Side-chain swaps in a minibinder against HypA

The target was the bacterial hydrogenase maturation factor HypA: MHEFSIADAIVRATQEVVQTNGGGKVNQIHLRIGELRQVVPDALLFAFDILKQDTPLSEASLQWETVPAQVRCKVCGNEYRPKDVFWECPSCGAMGAEVVAGEELEIVAITLMEGSDGD

The starting design was a 92-residue minibinder: NPEERSRRQRDLLSEAMREFHRNLVRRLRRQVRRVLREGTLAEIIRFFIRVARILLAEGLVTPLNNFVAEAMRVLTRAEQRELMRALREAVQ

Predicted structure:
Amino acid sequence: MHEFSIADAIVRATQEVVQTNGGGKVNQIHLRIGELRQVVPDALLFAFDILKQDTPLSEASLQWETVPAQVRCKVCGNEYRPKDVFWECPSCGAMGAEVVAGEELEIVAITLMEGSDGD
Amino acid sequence: NPEERSRRQRDLLSEAMREFHRNLVRRLRRQVRRVLREGTLAEIIRFFIRVARILLAEGLVTPLNNFVAEAMRVLTRAEQRELMRALREAVQ
């Protein structure tokens, strides 16, 4: 389940930011997650809740925006939002497309709790 | 330094996932090519269902569609329809 790998990456990247900041407790972690990443929200939140324990992230919340998928057919050039995980072009029926949007997996911002000084 | 912070956050998260995914896709590609070359339609369908489940569990929609496109180049239209019907049923 790749949500655990994603959560682990989020925790590790965030801990590094806290260390560079000289400590502190994390309030929020804001992400951009593309539709093509197939992240199940409950699975990501579950994994994050487990992995954040005993870290400066123990009271942190995850929040994210979802970036819609967009692909371009390699046969006819039509740009479309896939209806399911299989990229069948609605214009020409061909399979085979390149990604225009929807593969994002980014930490946009990490905020610290006000007055956090290493409690 | 906003440029350093932005580059570090994106690179670290994105690079780790890219390396893991590159290795998985590389290993699967070898098997996909063998199955398309040597397999019956039934074997191709069974294998592609497994590949789809593995890749979708990792959120790898793009490599999955690249493999499907490879299959479309070697299958007849009847075989293509049967493969897609089976794949859609399996991942519903």

Every structure and binding outcome described here was predicted by computer, and none was measured.

The first variant, Gln9Val, changed a residue in the binder's N-terminal loop that grazed target Ile107. The prediction was level with the starting design, which remained the parent, the best design so far. Valine only brushed target Glu106 and Ile107, probably burying too little surface to matter.

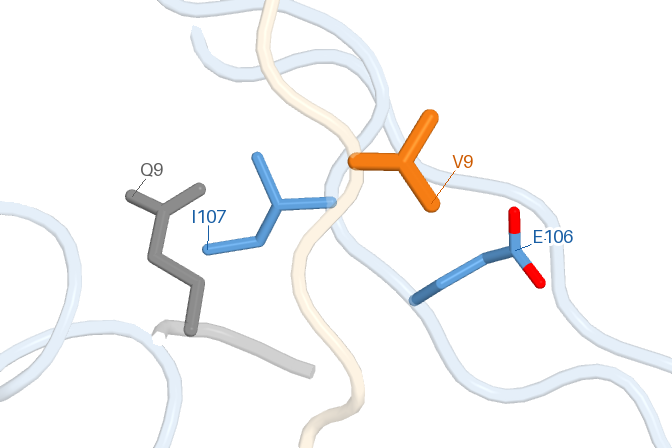
Gln9Val overlaid near target Glu106 and Ile107, with the old side chain gray, the new one orange and target residues blue. Dashes in these pictures mark polar contacts in a single prediction; the text counts only contacts that most of the models share.

Arg5Lys altered a loop residue in faint contact with target Ala109 and Ile110. The modelled interface neither improved nor deteriorated. Lysine lay against target Val17 and binder Arg10 met target Glu106, but these contacts brought no evident advantage.

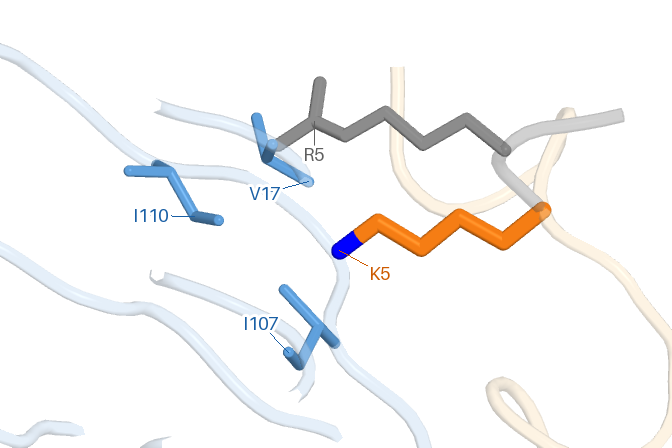
Arg5Lys overlaid near target Val17, Ile107 and Ile110.

In helix 3, Leu64Phe replaced a leucine resting on target Phe86. This variant came out behind in the prediction. The new ring still touched Phe86, but binder Val68 no longer did, suggesting that the extra bulk displaced a neighbor.

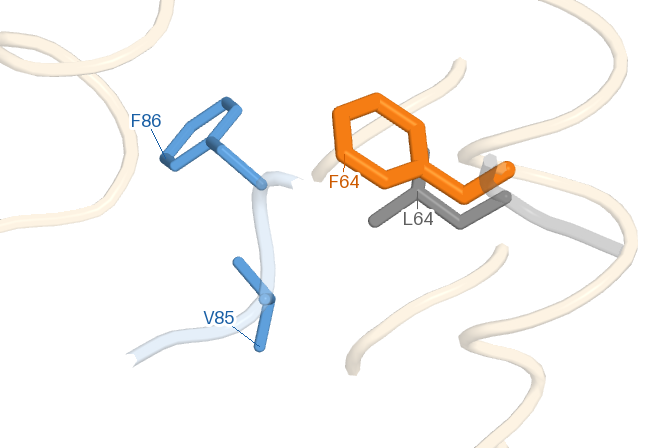
Leu64Phe beside target Val85 and Phe86.

Arg8Gln removed a charge from a loop position with no consistent partner on HypA. It made no real difference to the prediction. Glutamine reached target Val17, though a polar side chain probably gains little from that nonpolar surface.

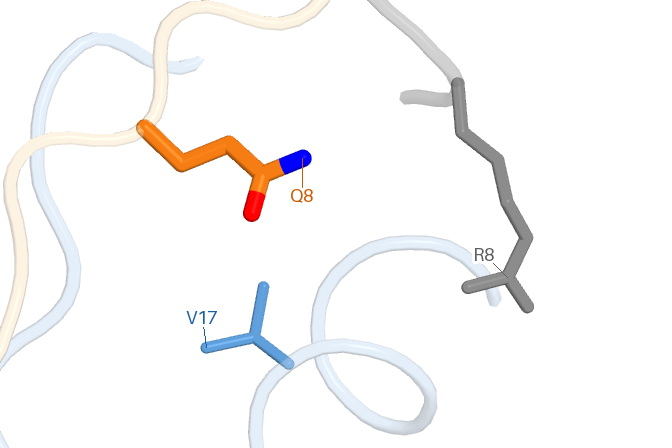
Arg8Gln overlaid near target Val17.

Met17Arg put a charge in helix 1, where methionine had skimmed target Ser5. The modelled interface improved, and the variant became the parent. Arginine also only skimmed Ser5, and the new contacts arose in the loop. Binder Arg8 formed a salt bridge with target Glu106, despite nearing the like charge of target Arg32, and binder Gln9 made a backbone hydrogen bond with target Ile107. The benefit may have been indirect, through the placement of the loop.

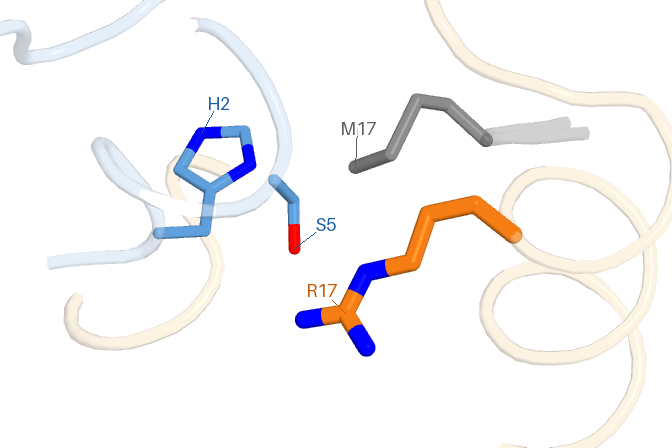
Met17Arg overlaid near target His2 and Ser5.

Val68Phe enlarged a helix 3 residue lying against target Phe86 and Met95. The swap was expected to hurt. Phenylalanine kept both partners and binder Arg5 gained a salt bridge to target Asp117, but binder Leu64 lost touch with Phe86. Binder positions 64 and 68 appeared to share a limited space, with a ring at either crowding out the other.

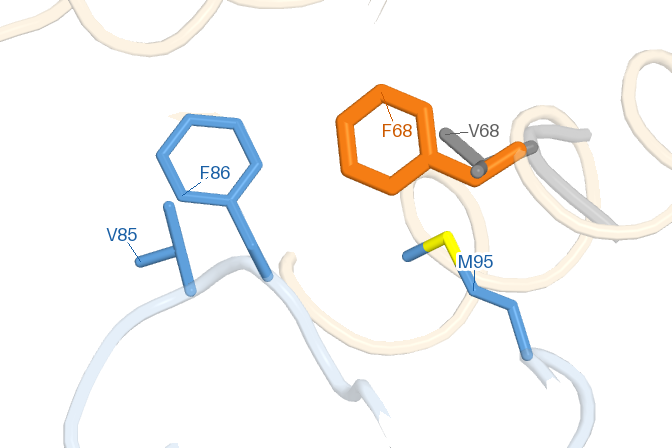
Val68Phe among target Val85, Phe86 and Met95.

Glu4Asn shortened and neutralized a loop residue that leaned on target Ala109 and Thr111. The variant was predicted to match the parent. Asparagine held no lasting contact, so the glutamate's packing had probably contributed little.

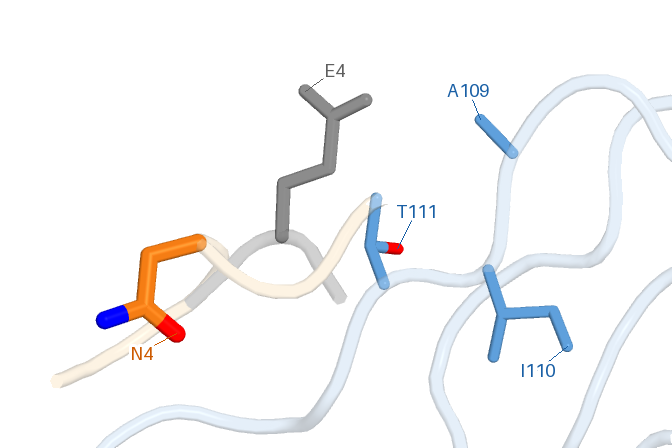
Glu4Asn near target Ala109, Ile110 and Thr111.

Leu64Ile exchanged the leucine next to target Phe86 for its isomer. The modelled interface deteriorated. Isoleucine still met the ring, but binder Val68 lost it, just as with Leu64Phe. Since isoleucine is no larger than leucine and only branches closer to the backbone, shape seemed to matter here as well as size.

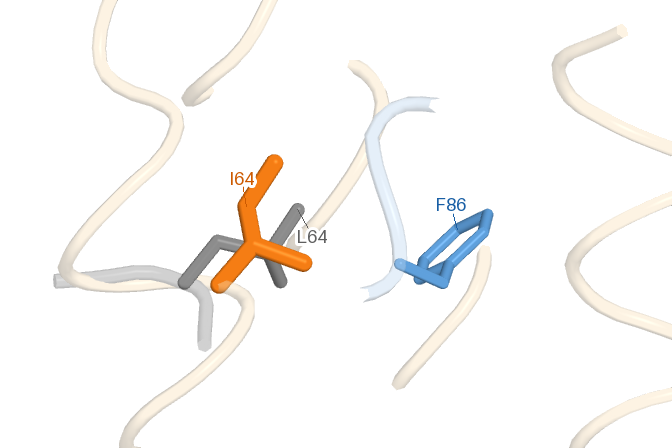
Leu64Ile beside target Phe86.

In helix 4, Leu87Pro replaced another binder leucine touching target Phe86. The variant fell far behind in the prediction, and the binder could not be placed reliably on HypA. Proline lacks the amide hydrogen needed for helical hydrogen bonding, so it probably disrupted the helix supporting this side of the contact.

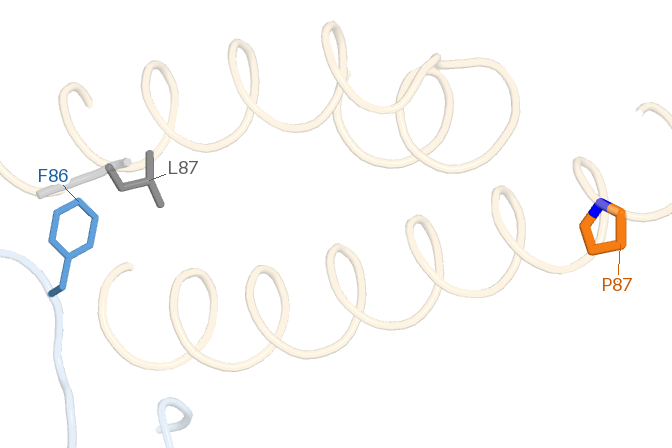
Leu87Pro laid onto the parent's pose beside target Phe86.

Asn65Tyr changed a helix 3 residue that hydrogen-bonded to the backbone of target Val85 and Trp87 and also lay against that tryptophan. The swap was expected to hurt badly. No trustworthy arrangement of the complex emerged. A short amide suits close bonding to a backbone, and the much longer tyrosine probably could neither fit nor replace those bonds.

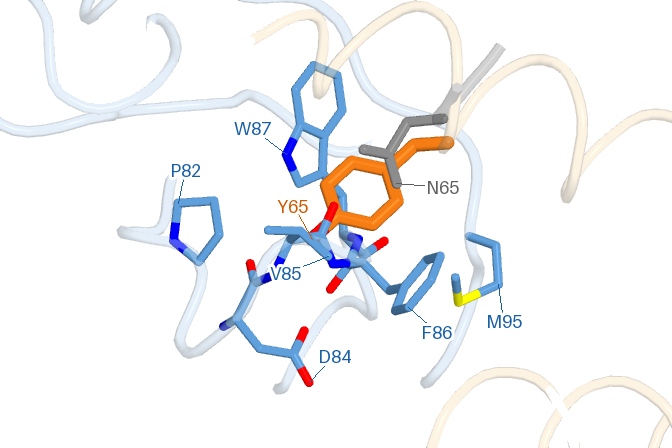
Asn65Tyr laid onto the parent's pose near target Val85, Phe86 and Trp87.

Glu4His replaced the loop glutamate lying on target Ala109 and Thr111. The predicted outcome was essentially unchanged. Histidine kept only the Thr111 contact, another sign that this position did not need a negative charge.

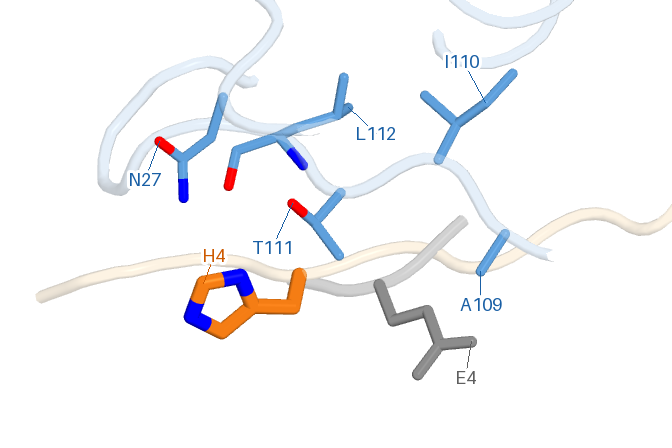
Glu4His near target Ala109, Thr111 and Leu112.

Val61Leu lengthened a helix 3 side chain nestled among target Leu36, Gln38 and Trp87. The modelled interface deteriorated sharply. Leucine retained those partners and added target Val85, while binder Thr62 lost its packing against Trp87. The site was probably too snug to take another carbon without disturbing its surroundings.

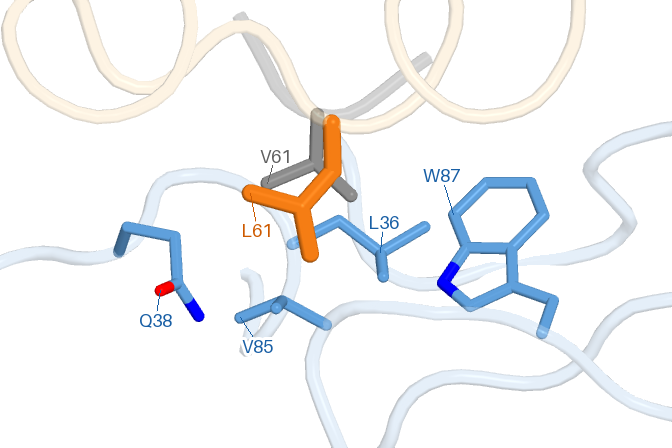
Val61Leu among target Leu36, Gln38, Val85 and Trp87.

Phe47Leu trimmed a helix 2 residue that had no stable contact with HypA. It came out ahead in the prediction and joined Met17Arg in the parent. Leucine had no such contact either, so the contacts did not explain the gain. A change in how the binder's own helices packed is one possibility.

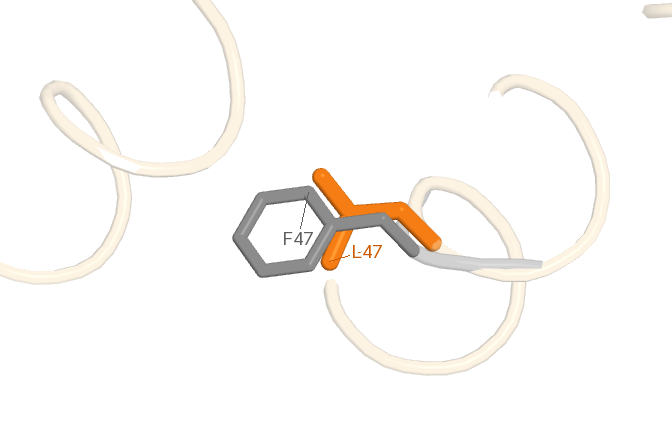
Phe47Leu, with no target residue near enough to draw.

Val61Ile added a carbon to the valine between target Leu36, Gln38 and Trp87 while preserving its branch point. The prediction put it far behind the parent. Isoleucine additionally reached target Val85, and binder Leu12 gained target Ala9 and Ile10, but binder Asp11 lost its salt bridge to target Arg37. With leucine and isoleucine faring alike at position 61, excess volume was a likelier cause than branching.

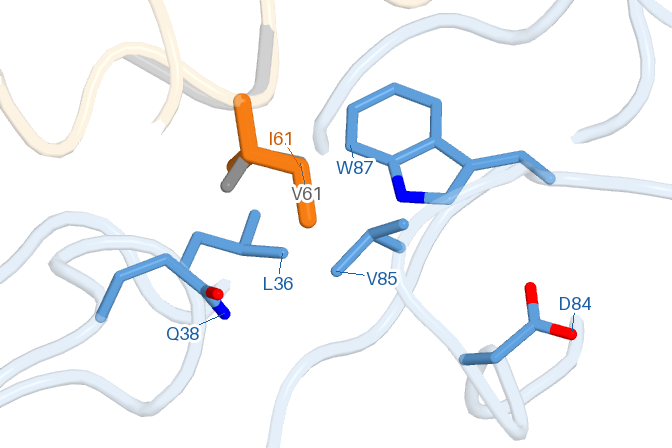
Val61Ile among target Leu36, Gln38, Val85 and Trp87.

Glu15Pro altered a helix 1 residue without a regular target partner. It was expected neither to help nor to hurt. Proline found no partner either, though binder Glu3 gained a backbone hydrogen bond with target Leu112. Position 15 lay near the start of its helix, where proline is usually easier to accommodate.

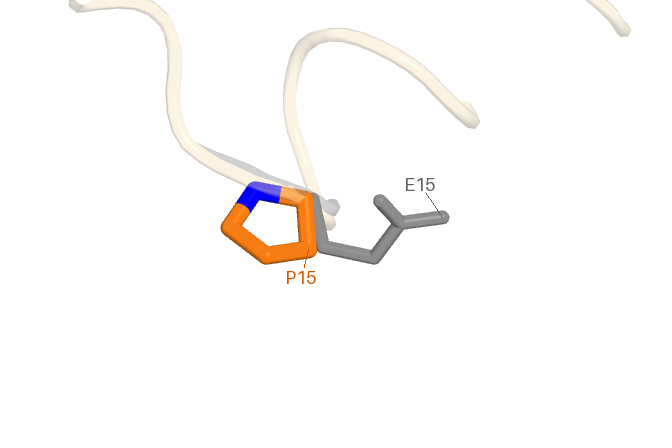
Glu15Pro, with no target residue within drawing range.

Arg7Ala cut back a loop residue that lightly touched target Ile107. Variant and parent came out about even in the prediction. Alanine settled against target Val17 and Ile110, binder Glu3 bonded to the backbone of target Leu112, and binder Arg10 met target Glu106. Why these additions brought no gain was unclear.

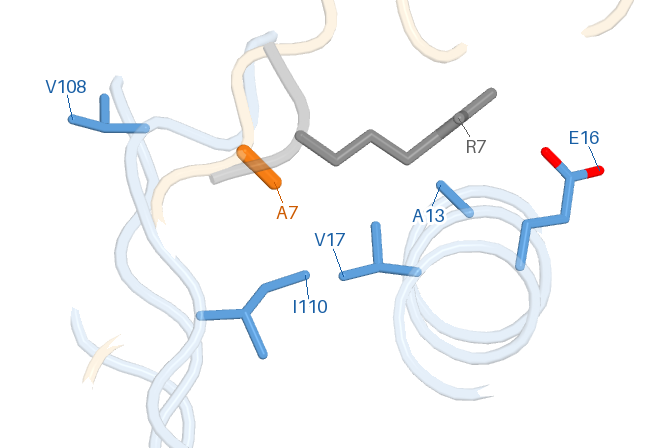
Arg7Ala near target Ala13, Val17 and Ile110.

Leu12Ile changed a loop residue that lay along target Leu105, Glu106 and Ile107 and shared a backbone hydrogen bond with Leu105. The modelled interface held level. Isoleucine kept all of this and added target Ala9 and Ile10, while binder Pro2 met target Glu114 and binder Val61 met target Val85. Either hydrophobic isomer apparently served, perhaps because the backbone pairing survived.

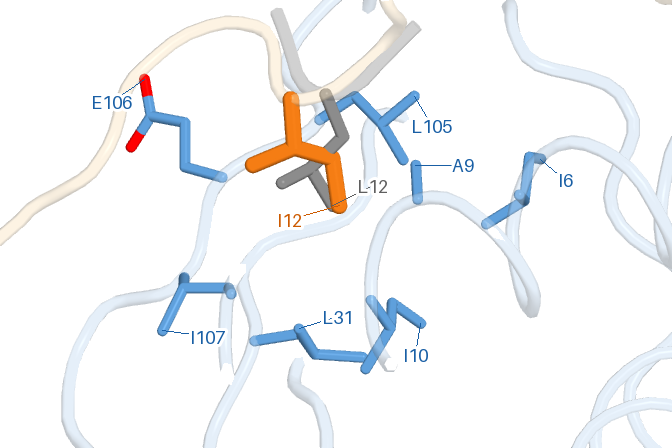
Leu12Ile among target Ala9, Ile10, Leu105, Glu106 and Ile107.

Asn65Tyr was then made in the parent carrying Phe47Leu, again replacing the amide bonded to the backbone of target Val85 and Trp87. It came out far behind in the prediction, with no dependable placement of the binder. The repeat strengthened the inference that this site needed asparagine's size and hydrogen bonding.

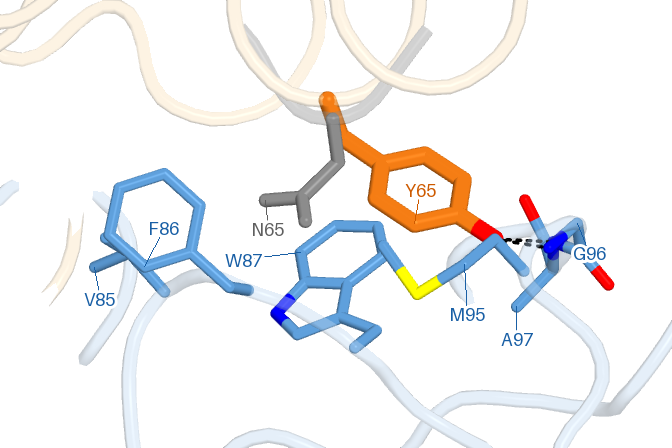
Asn65Tyr near target Val85, Phe86, Trp87 and Met95.

Glu4Tyr placed a ring where the parent's glutamate rested on target Ala109. The prediction showed no clear change. Tyrosine lay against target Val17, Asn21 and Leu112, hydrogen-bonded to the Asn21 backbone, and paired its own backbone with target Ile110. Binder Pro2 and Ser6 gained backbone bonds to target Leu112 and Val108, respectively, and binder Glu3 met target Thr111, while binder Arg5 lost its hydrogen bond to target Asn21. The loop seemed to trade one arrangement for another of similar worth.

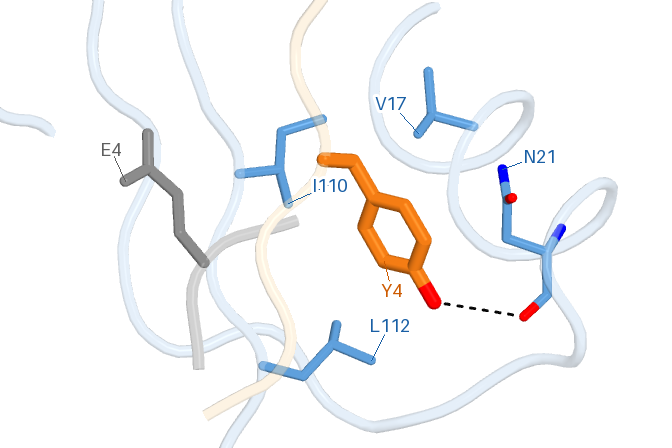
Glu4Tyr overlaid near target Val17, Asn21, Ile110 and Leu112.

The best design overall carried Met17Arg/Phe47Leu and came out ahead of the start, with a confidently predicted interface: NPEERSRRQRDLLSEARREFHRNLVRRLRRQVRRVLREGTLAEIIRLFIRVARILLAEGLVTPLNNFVAEAMRVLTRAEQRELMRALREAVQ

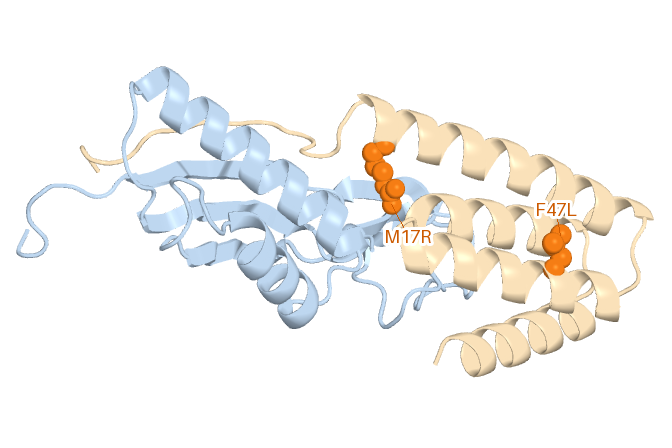
The final complex, with HypA pale blue, the binder pale orange and the swapped side chains Arg17 and Leu47 as orange spheres.

The predictions favored a binder closely fitted to the HypA loop containing Val85, Phe86 and Trp87. Binder Leu64, Val68, Met84, Leu87 and Val91 surrounded target Phe86 with nonaromatic hydrophobic side chains, and binder Arg88 formed salt bridges with target Asp84 and Glu88. Among the residues tried, the preferred ones were a small valine at binder positions 61 and 68, leucine at 64 and 87, and asparagine at 65 to bond with the target backbone. Added bulk at 61, rings at 64, 65 or 68, isoleucine at 64 and proline at 87 were all expected to hurt.

The binder's N-terminal loop formed a more forgiving contact along the target strand, with Arg5 and Leu12 pairing backbone to backbone and Asp11 reaching target Arg37. Swaps in that loop left the predicted outcome about the same even when they added contacts. The predicted gains came instead from arginine at binder position 17 and leucine at 47, which had little or no contact with HypA and left the residues around its Phe86 loop unchanged.